# Reading a nanobody interface on an HxlR family regulator

The target is a bacterial transcriptional regulator of the HxlR family. The site consists of a largely hydrophobic helical surface, edged by charged residues, and a neighbouring loop. The binder is a 118-residue nanobody (VHH). All structures and binding outcomes here come from computation, and none is measured.

Target sequence: MFDRNTGDPHAEPWRVPPHPCASWPDNGAGIRETLDRVGDKWSVLVIGILAAGPLRYGALRDQVPGISQRMLTLTLRHLERDGLLTRTVYPAVPPRVEYELTPLGEGLRETVYAFVQWATDHNDAIEEARRRYDAR

Starting nanobody: QVQLQESGGGLVQPGGSLRLSCAASGSNFRVLIMGWYRQVPGKERELVATISNDGDTNFADSARGRFTISRGNAKNTVYLQMNNLKPEDTAVYYCWSLILSGGFERTWGQGTQVTVSS

Folding the sequences together gives this model.
């Protein structure tokens, strides 16, 4: 009997490591939804702005250039649904509503930061490659 | 450490124009969003205009049509052109930015006074 998890030298060469998503009940659909957030411009900007603390809707809208109210509302709803931020209503007249990253959202922020940093670091090379391609 | 340096404030007559500039400086950073807020003493800072590194802009209603915002050739500089200035535009104007530098950072300049008076 051999252990298939260790790359045992007695293991048959046909044993292929599982696809990274193969062990998930939905065949990686949940991971793909999370990747949609990391790849979404508006989600990335909202996460980045909230990294410095909670903000009201108006402050978020004001700090995300070009976002429509509809797109900001949709973005916040998606992030709230995913547990990445909370929406808190404070008693006031009118009520004050703030958005804040959850601990899960703070964790994703680090991944989003790394992605944006990579894109920023390589932007010139990517733009040069695009120019060469488009000149064909 | 990234710093924002404003310039261009001053005294101007009603109907006049001013151009504010802001430059981000430091090492190993990238500006994602840059813009301007203003503050009248005793009130909260309020949006004037912002611009993203993609060129998307946002303006407060009070600024729309009179002010324009643009980026310089060096992508770390932003200009606010303010035309047809009115006494109610009198405030301290703060450069503001979302910066990528060891993390996401929101940072502010020290502010520049704009005074519109006859």
């Amino acid at each position: 009997m051999f252990d298939r998890n260790t790359g045992d030298p007695h293991a048959e060469p046909w044993r292929v490591p599982p696809h990274p998503c193969a062990s998930w009940p939905d065949n990686g659909a949940g991971i793909r939804e999370t990747l949609d957030r990391v790849g979404d411009k508006w989600s990335v900007l909202v996460i980045g702005i909230l990294a410095a603390g909670p903000l009201r809707y108006g402050a978020l809208r004001d700090q995300v250039p070009g976002i429509s109210q509809r797109m900001l509302t949709l973005t916040l709803r998606h992030l709230e649904r995913d547990g990445l931020l909370t929406r808190t209503v404070y008693p006031a007249v009118p009520p004050r509503v703030e958005y804040e990253l959850t601990p899960l959202g703070e964790g994703l922020r680090e991944t989003v930061y790394a992605f944006v940093q990579w894109a920023t670091d390589h932007n010139d090379a990517i733009e040069e490659a695009r120019r060469r391609y488009d000149a064909r | 450490q990234v710093q924002l340096q404003e310039s261009g404030g001053g005294l101007v007559q009603p109907g006049g124009s001013l151009r504010l500039s802001c430059a981000a400086s430091g090492s190993n950073f990238r500006v994602l969003i840059m813009g301007w807020y203003r503050q009248v003493p005793g009130k909260e800072r309020e949006l004037v205009a912002t611009i993203s590194n993609d060129g998307d802009t946002n303006f407060a209603d009070s600024a729309r049509g009179r002010f324009t915002i643009s980026r310089g050739n060096a992508k770390n500089t932003v200009y606010l052109q303010m035309n047809n200035l009115k006494p109610e535009d009198t405030a301290v104007y703060y450069c503001w930015s979302l910066i990528l530098s060891g993390g996401f950072e929101r940072t502010w300049g020290q502010g520049t006074q704009v005074t519109v008076s006859s």

Numbering runs sequentially along each chain, not by an antibody scheme. Mutations are always in the nanobody, and each variant is built on and compared with the running best.

At the start, CDR3 lies against the helices around target G48, I49, Y113 and V116. CDR2 meets target K41 and the stretch from R61 to G66, while CDR1 touches target P65 and T120.

## CDR3 against the helices

I51V+L100Y has lower predicted affinity than the starting design. Position 51 in CDR2 only grazes target P65 with either side chain. In CDR3, Y100 keeps the leucine's packing on target Y113 and V116 and adds hydrogen bonds to Q117 and the Y113 backbone. However, the backbones of binder G102 and G103 lose their hydrogen bonds to target Y113. The ring may gain its contacts by disturbing the loop, though the two mutations are not separated.

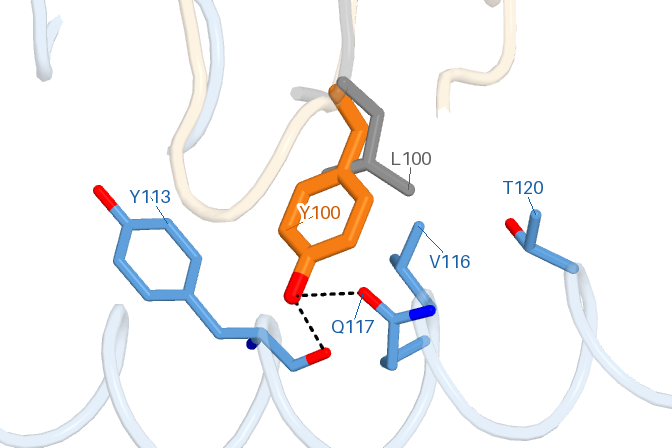
L100Y beside target Y113, V116, Q117 and T120, with the old side chain gray, the new one orange and target residues blue, as in all close-ups. Here and below, any dashes link polar atoms that lie close in one sampled model; the discussion ignores those that don't recur across predictions.

L98I, in CDR3, is predicted to be severely damaging. Leucine packs on target G48 and I49, whereas isoleucine reaches only I49. Glycine leaves a hollow on a helix surface, and moving the side-chain branch closer to the backbone probably spoils the fit over it.

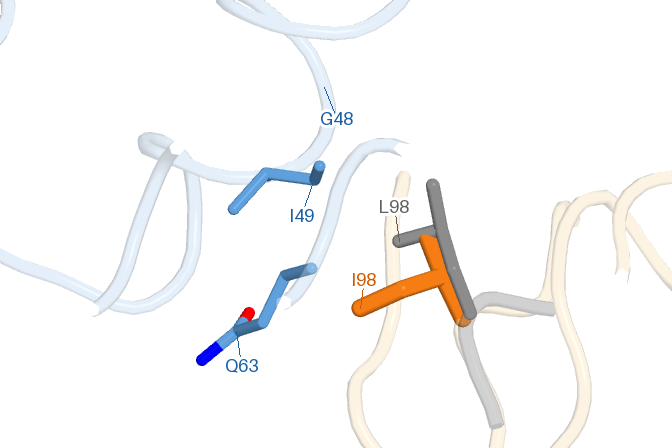
L98I with target G48, I49 and Q63.

R30K+R106H is predicted to be tolerated, with no clear gain, so the starting design remains the running best. In CDR1, lysine rests on target T120 as arginine did. In CDR3, R106 packs on target A52 and L55, while H106 packs on I49 and A52 and hydrogen bonds to the backbone of G48 and I49. Neither arginine seems essential.

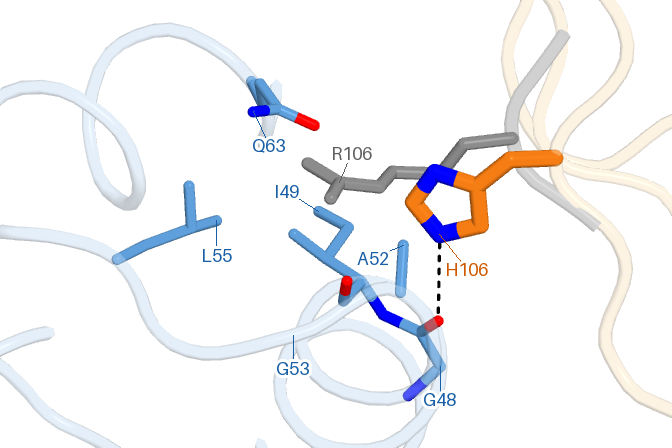
R106H with target G48, I49, A52, G53, L55 and Q63.

## CDR2, target K41 and the P65 loop

D56T+L98M gives a predicted loss. T56 in CDR2 still packs on target P65 but cannot form the aspartate's salt bridge with K41. M98 in CDR3 touches target G48 and I49, like leucine. Either the missing charge or the more flexible methionine could be responsible.

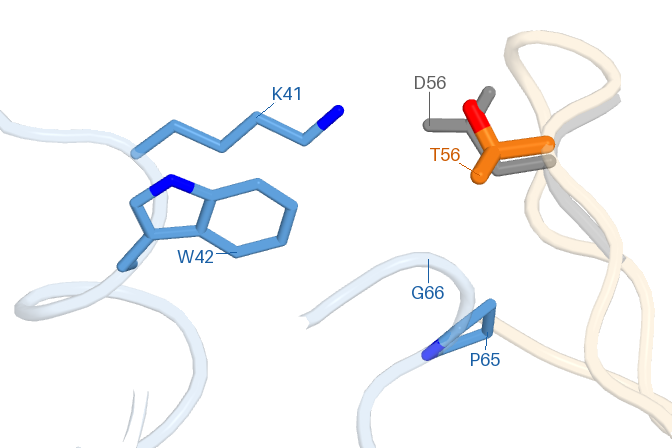
D56T with target K41, W42, P65 and G66.

With D54E, predicted affinity is essentially unchanged, and the mutation is not kept. This CDR2 residue forms a salt bridge with target K41 at either length, although binder G103 loses its backbone hydrogen bond to target Y113. The lysine's flexibility probably lets it meet either acid.

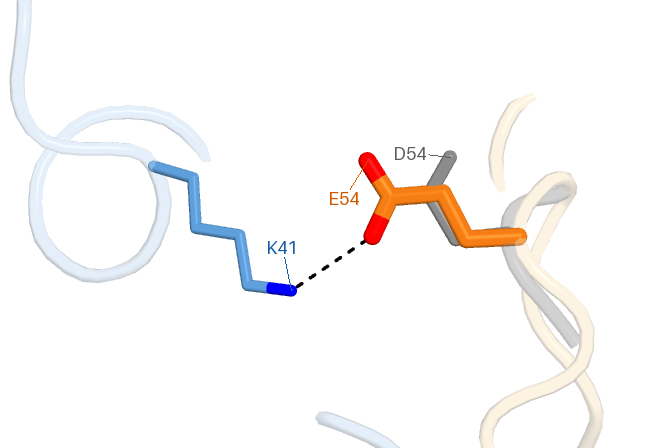
D54E with target K41.

T50I is predicted to be advantageous and becomes the running best. The CDR2 threonine hydrogen bonds to the backbone of target D62. Isoleucine gives up that bond and packs on Q63 and P65, while binder N58 loses its own P65 contact. Covering the nonpolar proline ring appears to be worth more here than a hydrogen bond that water could also supply.

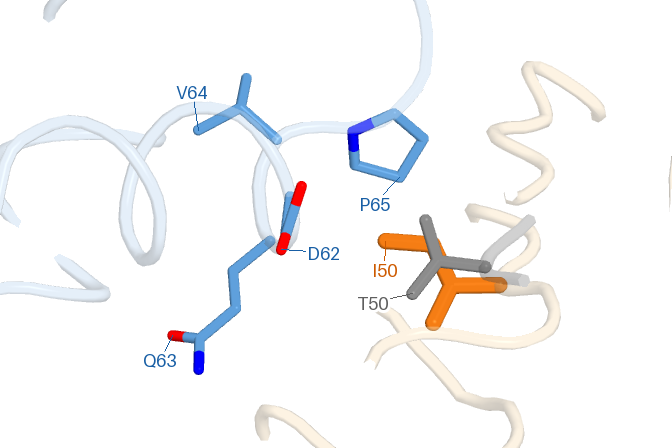
T50I with target D62, Q63, V64 and P65.

## CDR1 and the far end of CDR3

Predicted affinity decreases with R30F+I33V, both in CDR1. In the running best, R30 packs on target T120 and forms a salt bridge with D121, whereas F30 only brushes V116 and T120. V33 still touches target P65, with a smaller side chain than isoleucine. The loss could reflect either poorer contact at 30 or thinner packing at 33.

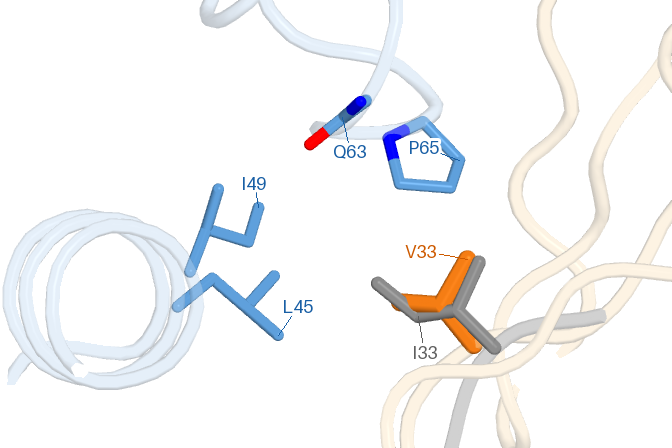
I33V with target L45, I49, Q63 and P65.

L32I+F104L+R106S is predicted to be damaging. In CDR1, position 32 leaves target V116 and makes only slight contact with L45. In CDR3, F104 spans target G48, A51, R109, V112 and Y113, but leucine packs only on V44 and G48, with a backbone hydrogen bond to R109. S106 hardly reaches target A52, losing the arginine's packing and its hydrogen bonds to the backbone of I49, A52 and G53. All three positions lose packing, so none can be singled out.

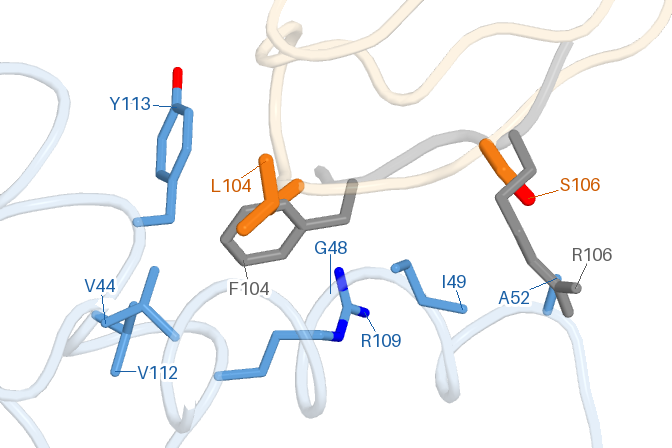
F104L and R106S with target V44, G48, I49, A52, R109, V112 and Y113.

R106P leaves predicted affinity about level, and the running best stays as it is. Proline cannot make the arginine's hydrogen bonds, but it still packs on target I49 and A52. Elsewhere, binder L32 and L98 gain contact with target L45, while the salt bridges from binder R30, E44 and D56 disappear. Added packing may offset the lost polar contacts.

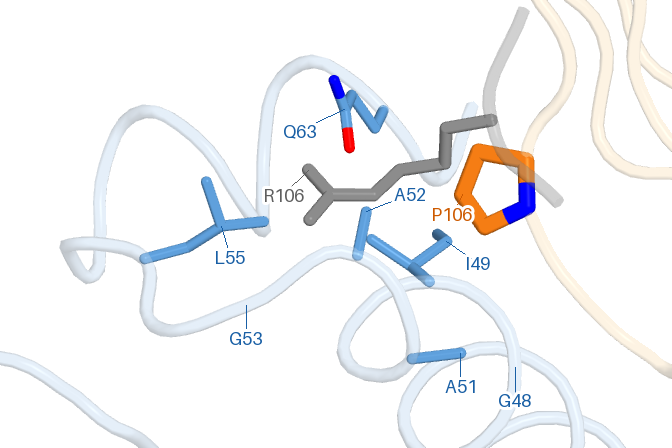
R106P with target G48, I49, A51, A52, G53, L55 and Q63.

## Position 52 in CDR2 and position 100 in CDR3

S52E+L100Y brings a large predicted loss. In the running best, the small S52 sits against target P65 and L100 packs on Y113 and V116. The variant has no reliably modelled binding position, so its contacts cannot be read. A long, charged side chain beside the proline is a plausible problem, but the tyrosine may contribute too.

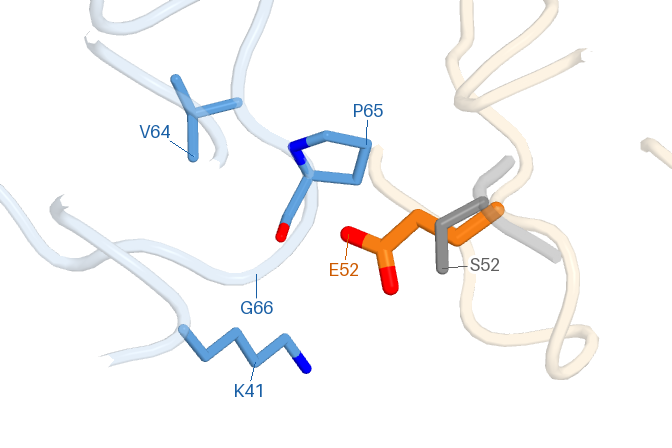
S52E, laid onto the earlier design's pose, with target K41, V64, P65 and G66.

For S52I+L100Y+R106K, predicted affinity is much lower. Again the complex is too uncertain to show what replaces the contacts of S52 with target P65, L100 with Y113 and V116, or R106 around A52. Trouble with both an acidic and a hydrophobic residue at 52 suggests limited room, although both variants also carry Y100.

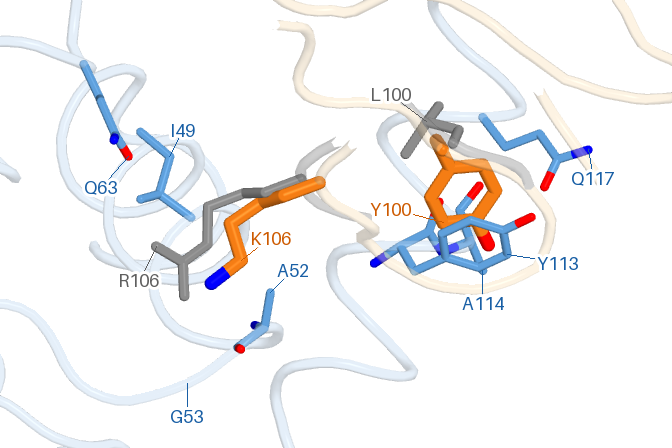
R106K and L100Y, laid onto the earlier design's pose, with target I49, A52, G53, Q63, Y113, A114 and Q117.

L100M+R106P yields a predicted gain, and both mutations join T50I in the running best. M100 keeps the packing on target Y113 and V116 and extends it to Q117. P106 trades the arginine's hydrogen bonds for a compact fit on target I49, A51 and A52. Because R106P alone was neutral on the same background, the methionine probably supplies the gain, by itself or in concert with the proline. Its unbranched chain may follow the helix more easily than a rigid ring.

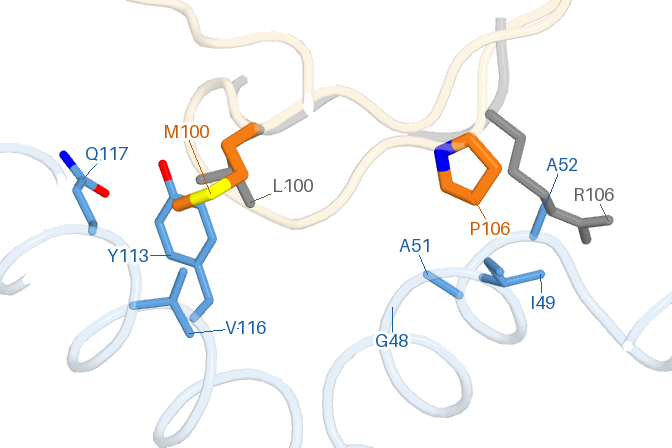
R106P and L100M with target G48, I49, A51, A52, Y113, V116 and Q117.

## The contacts around target A51, R109 and P65

Predicted affinity increases with N28V+R30K+E105R, which becomes the running best. In CDR1, position 28 has no stable target contact before or after, and position 30 lets go of target T120 as binder F29 takes up that contact. In CDR3, E105 had no lasting contact, but R105 packs on target A51 and hydrogen bonds to its backbone. Binder G103 gains a backbone hydrogen bond to target R109, while M100 loses Y113. R105 is the most visible candidate for the gain, despite lying near the like charge of target R109, but it is never tested alone.

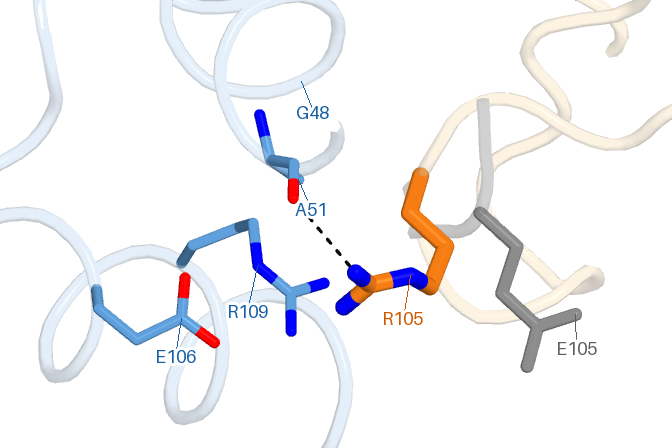
E105R with target G48, A51, E106 and R109.

I51M+S101F+F104Y has lower predicted affinity. Position 51 in CDR2 still only skims target P65. In CDR3, F101 packs on target V116, Q117 and T120, where serine made little contact. Y104 keeps most of the phenylalanine's packing and hydrogen bonds to the backbone of target V44, but loses I47. Burying a hydroxyl in this hydrophobic patch may be costly, though the contacts do not clearly explain the result.

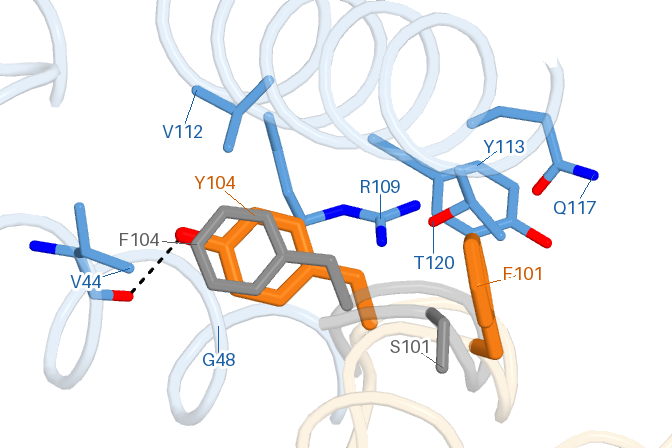
F104Y and S101F with target V44, G48, R109, V112, Y113, Q117 and T120.

P106T produces a predicted loss. At this CDR3 position, proline packs on target I49 and A52, while threonine touches only A52. Binder L32 and I33 also lose target L45, and a restored salt bridge between binder D56 and target K41 does not compensate. Reaching I49 may be what matters: arginine, histidine and proline can do so, whereas serine and threonine do not.

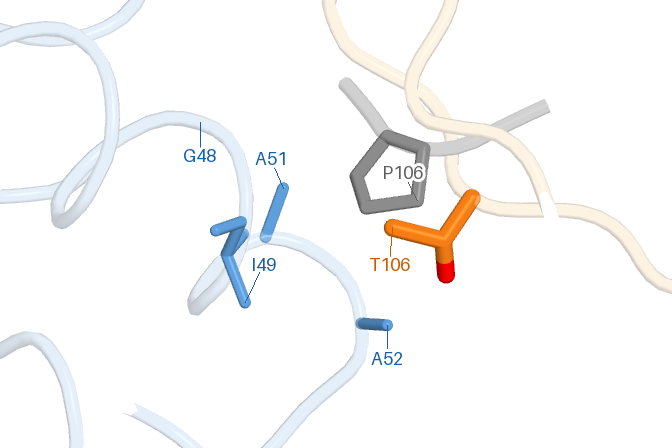
P106T with target G48, I49, A51 and A52.

S52L+N58I, both in CDR2, is predicted to be strongly damaging. L52 packs on target P65 as serine did, and I58 touches P65 too, at the cost of the asparagine's hydrogen bond to the D62 backbone. Binder L32 and I33 lose target L45, and framework Y37 loses its hydrogen bond to target Q63. Extra bulk around the proline may push the nanobody out of position, which would fit the other replacements of S52.

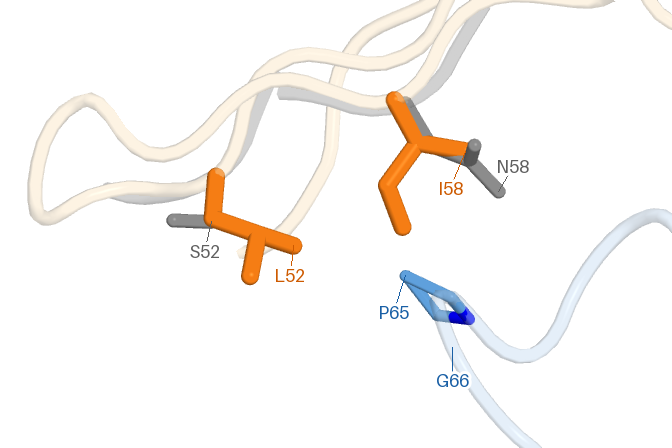
N58I and S52L with target P65 and G66, the old binder laid onto the new pose.

With I33V+S101F+R105M, predicted affinity decreases. In CDR1, V33 keeps target P65 but loses the isoleucine's contact with L45. In CDR3, F101 merely brushes target Y113, offering little over serine. M105 removes the like-charge pairing with target R109, but also gives up the packing and hydrogen bond at A51. Those lost contacts are plausible causes, with their shares unknown.

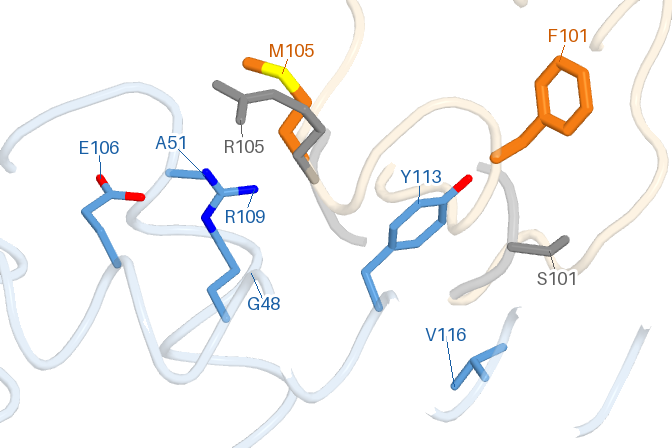
R105M and S101F with target G48, A51, E106, R109, Y113 and V116.

## The complete interface

The best design overall carries N28V+R30K+T50I+L100M+E105R+R106P. Its interface is confidently modelled, and its predicted affinity is much higher than that of the starting nanobody.

Final nanobody: QVQLQESGGGLVQPGGSLRLSCAASGSVFKVLIMGWYRQVPGKERELVAIISNDGDTNFADSARGRFTISRGNAKNTVYLQMNNLKPEDTAVYYCWSLIMSGGFRPTWGQGTQVTVSS

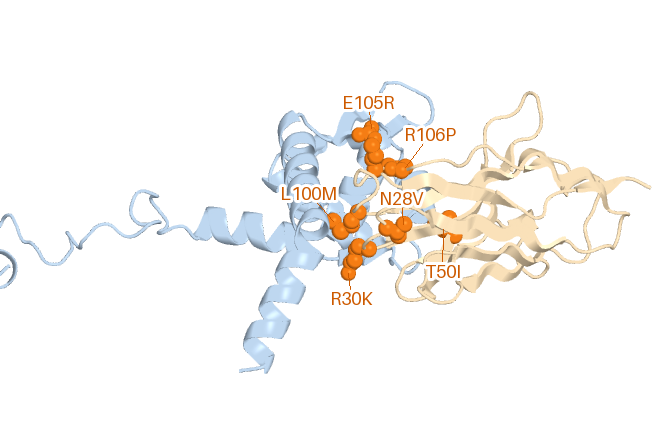
The whole final complex, with the target pale blue, the binder pale orange and side chains that differ from the start as orange spheres.

On the helices, the predictions favor closely fitted nonpolar side chains in CDR3. That means leucine at 98 over target L45 and G48, methionine at 100 against V116, and phenylalanine at 104 across V44, I47, G48, R109, V112 and Y113. Position 106 does best with a residue that can reach target I49 and A52, such as proline. Arginine at 105, bonded to the backbone of target A51, belongs to the favored combination.

Around target P65, they favor isoleucine at 50 and keeping I33, the small S52, and N58 with its hydrogen bond to the target D62 backbone. Either acid at 54 can pair with target K41.

The clearest changes to avoid, because each was tested alone, are isoleucine at 98 and threonine in place of P106. Larger residues at 52, aromatic rings at 100 or 101, valine at 33 and replacements of F104 also accompany predicted losses, but only in combination with other mutations, so those warnings are less certain.